Client: How does a nanobody grip a site that mixes greasy helical side chains, charged residues, a strand and a loop rich in polar groups? The target is the bifunctional nuclease from Hoylesella shahii.

Target sequence: MKSKIRLVFNNVAEIVGEERLGLLSLTDEEQTMELLIPCEREIKEQLTLRLKSRTVTSTLLPEVLWQMVLANTDANFEIIIDDIVDSQYRVLLYNTLTLQPTKLRASDAVLLSIIGNIPIYVETSLMARQATPFKKNSMGASLPINVLDDKLIEEALAKAIKHENYELASRINEEIKRRKDKLK

Starting nanobody: QLQLQESGPGLVKPSETLSLTCTVSGGSVGDPGYSWGWIRQPPGKGLEWIGDINESGIANYNPSLENRVTISVDTSKNQFSLKLSSVTAADTAVYYCARLERLFGFFPIVLVRGQGTLVTVSS

Structure prediction before any mutation:
């Protein structure tokens, strides 16, 4: 029996100097823990657009397709983040009546969750491994090393060494080695 | 709802000091745990971090700018400010005030920013 934790969308952030990436912030309902999810810049922009106004997006393709789904089924849907595969979160959209799953990118799942008001969850043991404390008055962000893309992980290693943070550098290097070993 | 608004002159002459103010609403610059700062985007380029300041008055500046930049906070007006001295054409950019934090302690992350204000350095 797998337990799950309801997540709430908190914010979309930019990494200064990394124009390719945004960061999605999701919290538990009590706002004690935070899960950070890397996303493509384009998804950050699409989320930002919908946070400003829903009327300008109502005829865009994702909204139209979702309305067609709703018009043609009585099903309710849920989104579950349940694993990490190849340094990316595995996410399932499923029909709660039939339990039929569809895989999708984590960033697309968050966008769809906003568009369709679809509840989003994370498997409890995954949340325990990946989430960090959420501090309303503290701005220290923590992204688990195992979901950094290859470019960002190399930049993080270089910066950790430059700042003489050898503990962090060691953890980053272990992940780099793990990725190399997996390719062989 | 936290909102940030930049204000200040849009045109600055070379060698003079660029001065901008950010007015914060829906939050307080004096609240502990927040970092407040400035980023800029030169025409056709990516975002560049200028610097930030926390509630304890500890400021951090981009090493490439640190001898020309001062960031300060005025809790009575709920504002923080940027002064960038000895400007050149290279300082022409859209300037944003922002609430910032750090990924791993060293990558600046923008959580909330203003709409931006264009500052042109020209004779």
């Amino acid at each position: 029996m797998k337990s799950k934790i309801r997540l709430v969308f908190n914010n979309v952030a930019e990494i200064v100097g990394e124009e390719r990436l945004g960061l999605l912030s999701l919290t538990d309902e009590e706002q004690t823990m935070e899960l950070l999810i890397p996303c493509e810049r384009e998804i950050k922009e699409q989320l930002t657009l919908r946070l400003k106004s829903r009327t300008v997006t109502s005829t865009l393709l994702p909204e139209v397709l979702w309305q067609m789904v709703l018009a043609n089924t009585d099903a309710n849907f849920e989104i579950i983040i349940d694993d990490i595969v190849d340094s990316q979160y595995r996410v399932l959209l499923y029909n709660t009546l039939t339990l039929q799953p569809t895989k999708l990118r984590a960033s697309d799942a968050v966008l769809l969750s906003i568009i369709g008001n679809i509840p989003i969850y994370v498997e409890t043991s995954l949340m325990a491994r990946q989430a960090t404390p959420f501090k309303k008055n503290s701005m220290g962000a923590s992204l688990p090393i195992n979901v950094l893309d290859d470019k960002l992980i190399e930049e993080a290693l270089a910066k950790a060494i430059k700042h003489e943070n050898y503990e962090l550098a060691s953890r980053i290097n272990e992940e780099i080695k793990r990725r190399k070993d997996k390719l062989k | 709802q936290l909102q940030l608004q930049e204000s200040g002159p849009g045109l600055v002459k070379p060698s003079e000091t660029l001065s901008l103010t950010c007015t914060v609403s829906g939050g307080s610059v004096g609240d502990p745990g927040y970092s407040w700062g400035w980023i800029r985007q030169p025409p056709g380029k990516g975002l560049e971090w200028i610097g930030d300041i926390n509630e304890s008055g500890i400021a951090n500046y981009n090493p490439s700018l640190e001898n020309r930049v001062t960031i300060s906070v005025d809790t009575s007006k709920n504002q923080f400010s940027l002064k960038l001295s000895s400007v050149t054409a290279a300082d022409t950019a859209v300037y944003y005030c922002a609430r910032l934090e750090r990924l791993f302690g060293f990558f600046p992350i923008v959580l909330v920013r203003g709409q931006g204000t264009l500052v042109t350095v020209s004779s």

Consultant: It has to cover nonpolar surface while satisfying the polar groups it takes away from water. The structures and outcomes here are computed predictions, and real binding may differ. Numbering is sequential along each chain, with no antibody scheme.

Client: The first mutant has glutamate in place of Leu103 and tyrosine in place of Leu111, both in the binder's CDR3 loop. Leu103 touches target Ala141 and Leu143; Leu111 touches target Met139 and hydrogen-bonds through its backbone to Asn11. Should it keep, gain or lose binding?

Consultant: It is likely to lose binding against the start, our reference until a mutant beats it. Glu103 meets only target Ser142, and Tyr111 lies against target Asn11 and Ala13 without the hydrogen bond. Charge in a greasy spot may be costly, but either swap could be responsible.

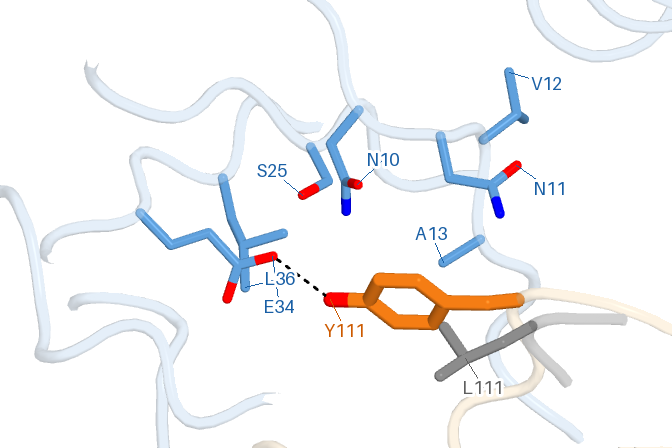
Tyrosine in place of Leu111, with the old side chain gray, the new one orange and target residues, including Asn11 and Ala13, blue. The close-ups each come from a single predicted structure, whose polar contacts are dashed; some don't hold up in repeat predictions, and the text doesn't count them.

Client: Phe106 in CDR3 rests on a target helical patch of Lys159, Ala160 and Leu168. True or false: with glycine in its place, the binder holds less well.

Consultant: True, predicted binding is far weaker. No reliable placement emerges, probably because glycine removes the ring and loosens the loop.

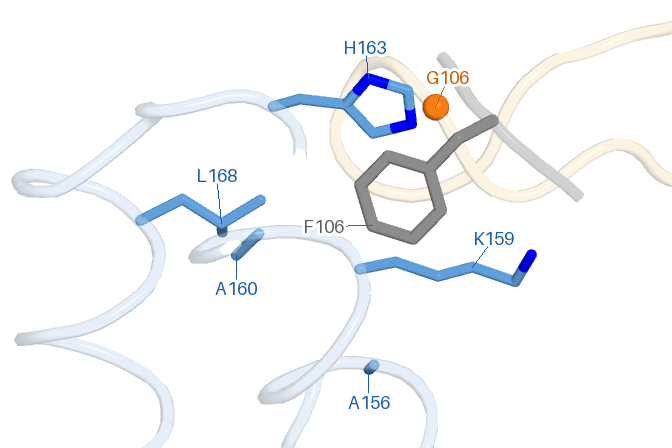
Glycine in place of Phe106, near target Lys159, Ala160 and Leu168.

Client: Take isoleucine in place of Leu103, beside target Ala141 and Leu143, with methionine in place of Phe106 on that helical patch. Keep, cut or indifferent?

Consultant: Cut; modelled binding worsens. Both retain their partners, but binder Phe107 loses target Leu152 and Glu155. Methionine may support the neighbouring ring less well, though the swaps are not separated.

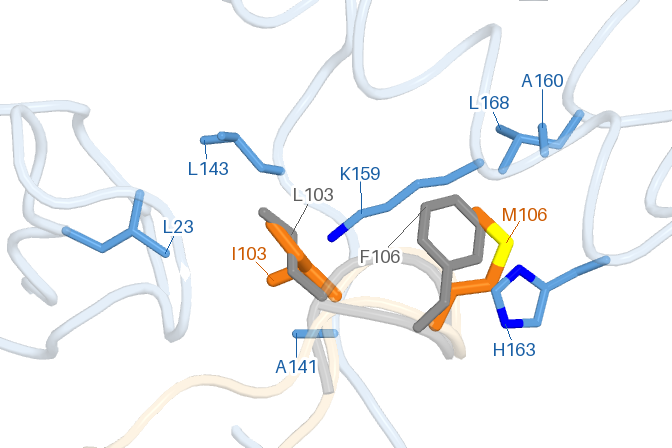
Methionine in place of Phe106 and isoleucine in place of Leu103, with target Ala141, Leu143, Lys159 and Leu168.

Client: Ser35 in CDR1 has no lasting contact with the target. Does isoleucine in its place strengthen the hold?

Consultant: Yes, predicted binding strengthens, and this becomes the reference. Ile35 has no settled partner either, although binder Val110 now leans on target Glu14. The contacts do not clearly explain the gain.

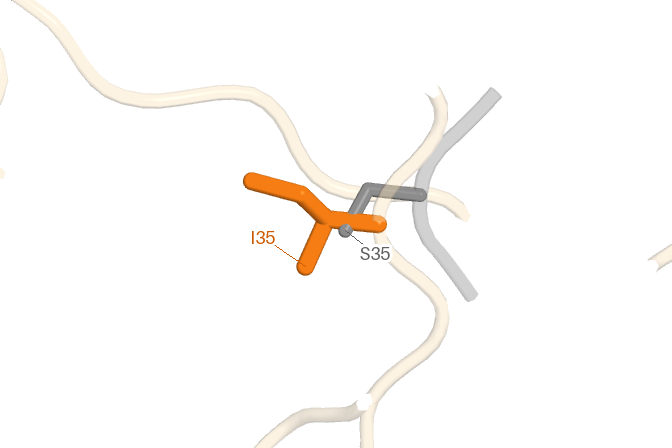
Isoleucine in place of Ser35, with no target residue close enough to draw.

Client: Leu111 now touches target Ser138 and Met139, besides bonding to Asn11. Tell me if valine in its place compromises binding.

Consultant: No, expected binding is intact, and the reference stays. Valine keeps the backbone bond and drops the other contacts, suggesting they add little.

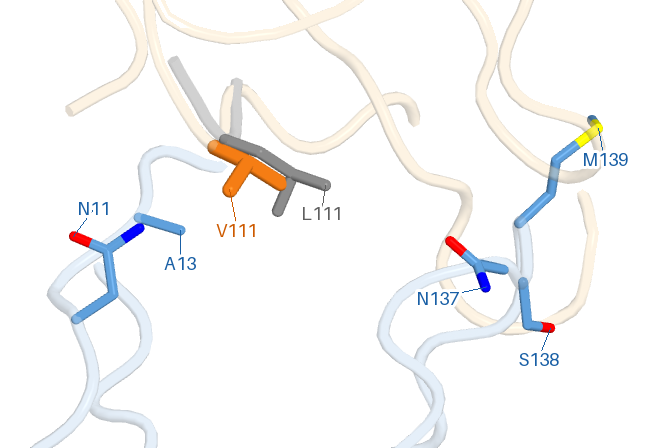
Valine in place of Leu111, near target Asn11, Ser138 and Met139.

Client: Glu101 in CDR3 hydrogen-bonds to target Ser138. Is leucine in its place expected to keep, gain or lose binding?

Consultant: Likely to keep it, so the swap is not adopted. Leu101 meets target Met139 and Gly140, binder Ile35 reaches Met139, and binder Arg102 pairs its backbone with target Met139 and Ala141. Losing the glutamate's bond and binder Leu111's contacts with that loop may offset this.

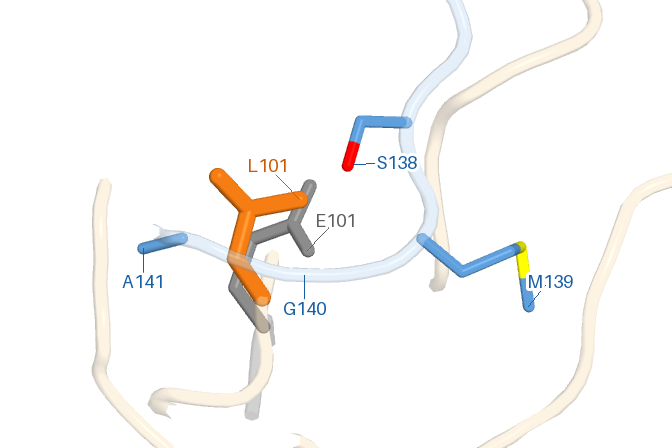
Leucine in place of Glu101, beside target Ser138, Met139 and Gly140.

Client: Next come methionine in place of Glu101, the partner of target Ser138, and tyrosine in place of Arg102, which grazes target Ala141. True or false: this binds less well than the reference.

Consultant: False; it is predicted to bind far better, and both swaps join Ile35 in the reference. Met101 lies along target Ser138, Met139 and Gly140, while Tyr102 pairs backbones with target Met139 and Ala141. Binder Pro32, Ile35 and Arg99 also gain contacts with that loop. The pair may seat it better, but similar backbone bonds bring no gain in the Leu101 mutant, and neither swap can take sole credit.

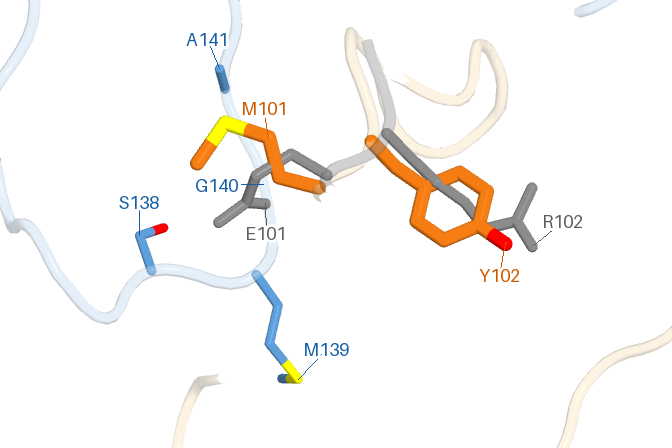
Methionine in place of Glu101 and tyrosine in place of Arg102, along target Ser138 to Ala141.

Client: Give me a call on threonine in place of Pro32 and tryptophan in place of Phe106. The CDR1 proline's backbone bonds to target Asn137; the ring now touches target Ala156, Lys159, Ala160, His163 and Leu168.

Consultant: Cut; computed binding worsens greatly. Thr32 keeps the bond, but Trp106 misses target Ala156, and binder Arg99 and Phe104 lose target Ser138 and Ser142, respectively. A bulkier ring, a looser CDR1 or both may be responsible.

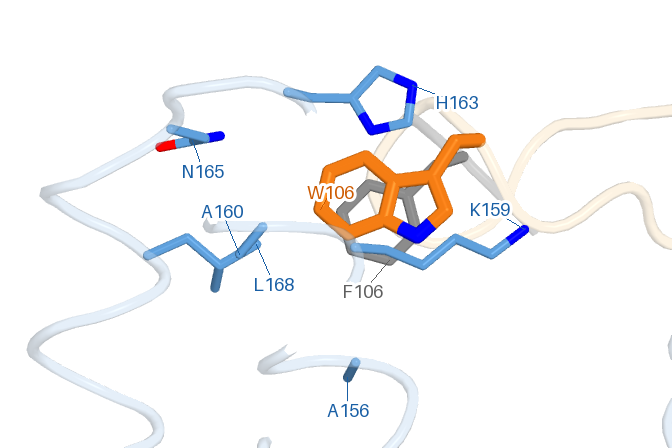
Tryptophan in place of Phe106, among target Ala156, Lys159, His163 and Leu168.

Client: Ile35 touches target Met139, and Phe107 in CDR3 covers target Leu152, Glu155, Ala156 and Lys159. Does serine in place of Ile35, with isoleucine in place of Phe107, strengthen the hold?

Consultant: No, predicted binding gets weaker. Ser35 has no stable partner, Ile107 only brushes target Ile15, Val16 and Lys159, and binder Pro32 and Arg99 lose hydrogen bonds. Both smaller side chains plausibly leave surface uncovered.

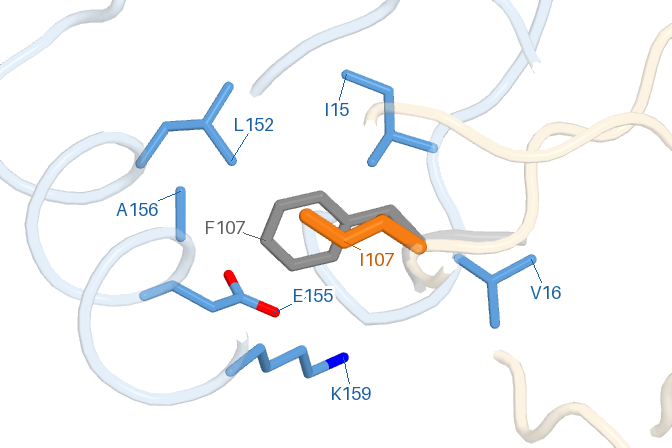
Isoleucine in place of Phe107, near target Ile15, Val16, Leu152 and Lys159.

Client: Tell me if tryptophan in place of Phe106, on the helical patch, compromises binding by itself.

Consultant: Yes, modelled binding is compromised. Trp106 gains a hydrogen bond to target His163 but again misses Ala156, so fit seems to outweigh the extra bond. The milder loss suggests that Thr32 adds a cost in the earlier pair.

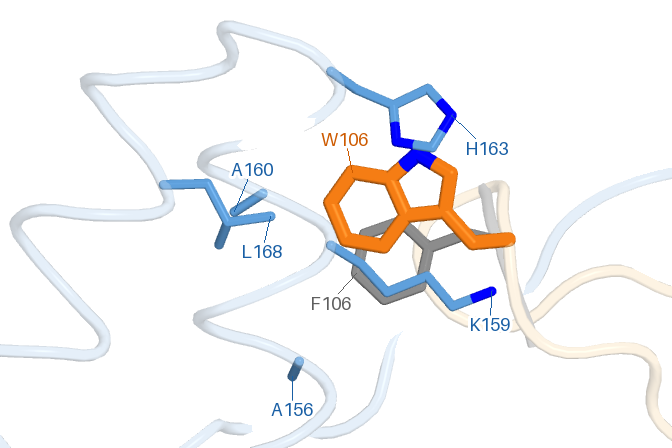
Tryptophan in place of Phe106, beside target Ala156, Ala160 and His163.

Client: Consider glutamate in place of Tyr34, which touches target Asn137 from CDR1, and leucine in place of Phe106 on the same helical patch. Is binding kept, gained or lost?

Consultant: Likely lost, by a large margin. Glu34 still touches target Asn137, but Leu106 misses target Ala156. Binder Phe104 gains target Ile145, while binder Pro32, Tyr102 and Leu103 lose contacts with the target loop. Both regions may contribute.

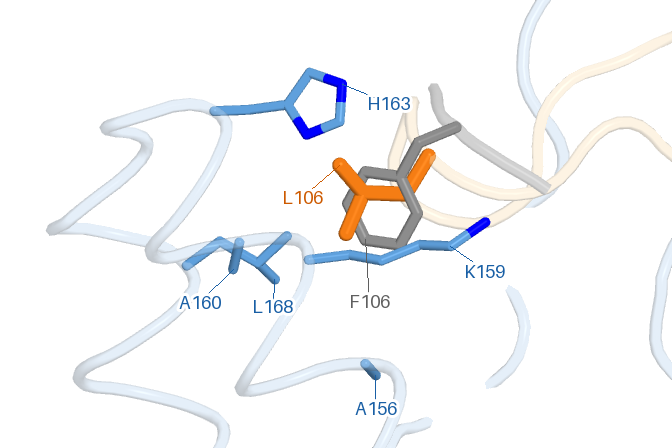
Leucine in place of Phe106, facing target Ala156, Lys159 and Leu168.

Client: Phe104 in CDR3 pairs backbones with target Ala141 and nestles among Ser142, Leu143, Leu148 and Leu168; Leu111 bonds to target Asn11. True or false: threonine in place of Phe104, with proline in place of Leu111, weakens binding.

Consultant: True, it is expected to bind less well. Thr104 retains only the backbone bond, and Pro111 skims the target strand without bonding. Threonine is probably too small for the hollow, and proline lacks a backbone NH, so either could matter.

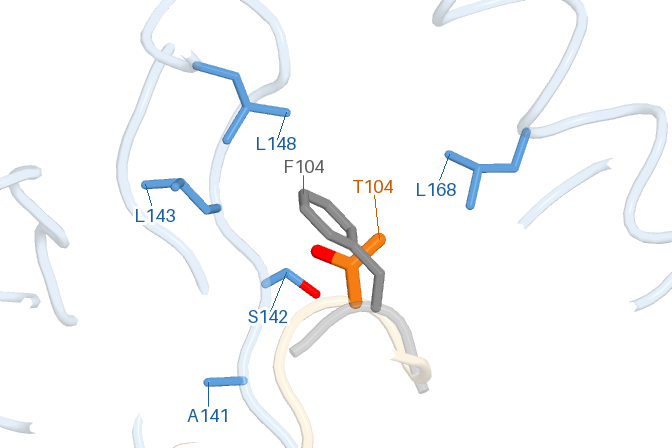
Threonine in place of Phe104, near target Leu143, Leu148 and Leu168.

Client: Val110 in CDR3 leans on target Glu14 and pairs with its backbone. Isoleucine in its place: keep, cut or indifferent?

Consultant: Indifferent; predicted binding is flat, and valine stays. Isoleucine preserves those contacts and adds target Val16, suggesting the backbone pairing matters more than extra bulk.

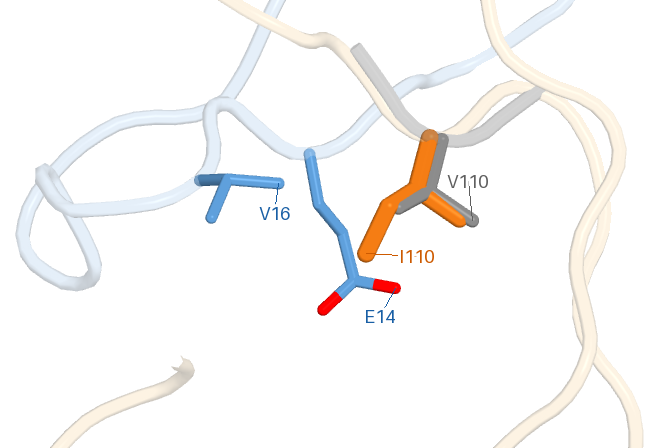
Isoleucine in place of Val110, beside target Glu14 and Val16.

Client: Ile35 and Met101 both touch target Met139, and Met101 also covers target Ser138 and Gly140. Does tyrosine in place of Ile35, with glutamine in place of Met101, strengthen the hold?

Consultant: No, computed binding weakens. Gln101 bonds to the backbone of target Ser138, but Tyr35 hardly reaches target Met139, and binder Pro32, Tyr34 and Arg99 lose contacts. The large ring may disturb how CDR1 sits.

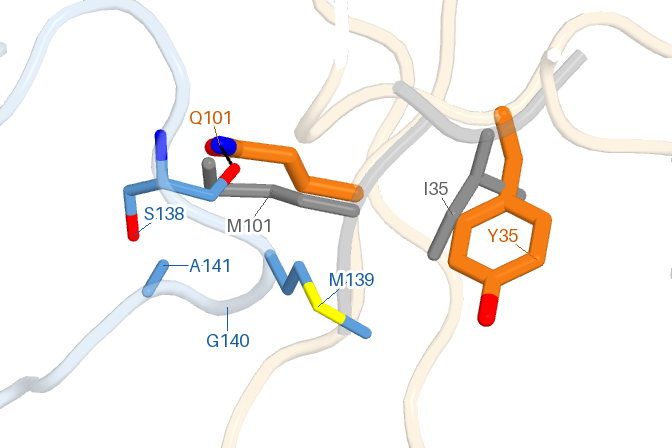
Glutamine in place of Met101 and tyrosine in place of Ile35, by target Ser138 and Met139.

Client: Gly33 in CDR1 pairs backbones with target Met139. Tell me if proline in its place compromises binding.

Consultant: Yes, predicted binding suffers. Pro33 merely grazes target Lys135 and Ser138, and binder Pro32, Tyr34 and Arg99 again lose contacts. Proline's rigid ring and missing NH probably prevent the pairing.

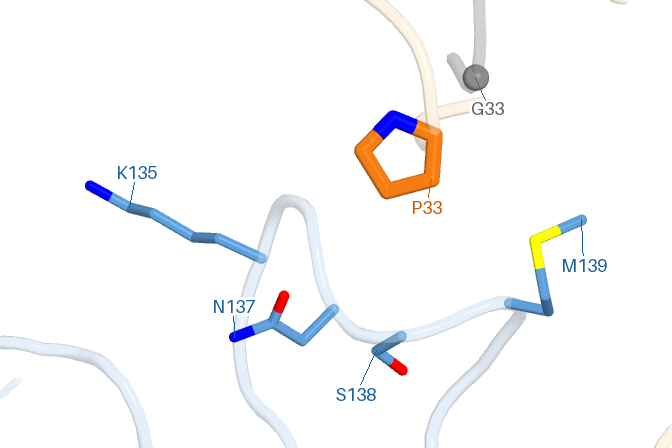
Proline in place of Gly33, near target Lys135, Ser138 and Met139.

Client: Take glutamine in place of Met101, along target Ser138 to Gly140, with isoleucine in place of Leu103, along target Ala141 to Leu143. Should it keep, gain or lose binding?

Consultant: It is likely to gain binding, and becomes the reference. Gln101 bonds to the backbone of target Ser138 while still touching Met139 and Gly140. Ile103 trades target Ser142 for Leu23. Binder Phe104 gains target Ile145 but loses Ser142 and its bond to Ala141. Added polar and greasy contacts may both help. Each swap also appears in a losing pair, so its company seems to matter.

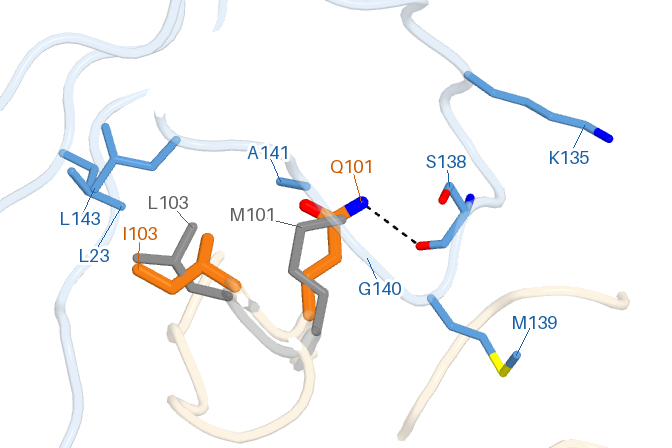
Glutamine in place of Met101 and isoleucine in place of Leu103, with target Leu23, Ser138, Met139 and Leu143.

Client: Which design is best overall?

Consultant: That one, carrying Ile35, Gln101, Tyr102 and Ile103. It is predicted to bind far better than the start, with a confidently modelled interface.

Final sequence: QLQLQESGPGLVKPSETLSLTCTVSGGSVGDPGYIWGWIRQPPGKGLEWIGDINESGIANYNPSLENRVTISVDTSKNQFSLKLSSVTAADTAVYYCARLQYIFGFFPIVLVRGQGTLVTVSS

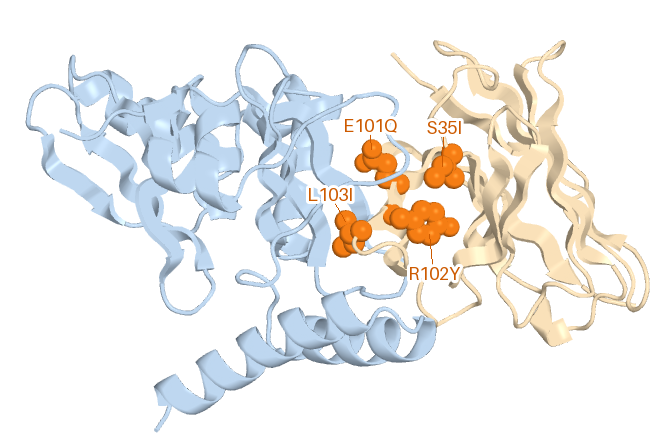
The whole final complex, with the target pale blue, the binder pale orange and side chains that differ from the start as orange spheres.

Client: What does this target want from a binder?

Consultant: The predictions favor phenylalanines at binder positions 104, 106 and 107 against the target helices, with aliphatic Ile103 and Ile109 beside target Leu23. Binder Pro108, Val110 and Leu111 supply backbone bonds to target Val16, Glu14 and Asn11, and binder Arg113 forms a salt bridge with that glutamate. Modest aliphatic changes at 110 and 111 are tolerated.

For the target loop around Met139, they favor backbone pairing from binder Gly33 and Tyr102, isoleucine at 35, and a long uncharged side chain at 101 alongside that tyrosine. They argue against proline at 33 and glycine or tryptophan at 106. With less certainty, since these swaps come paired, they also disfavor smaller replacements for the phenylalanines, glutamate at 34 or 103, threonine at 32, tyrosine at 35, and proline or tyrosine at 111.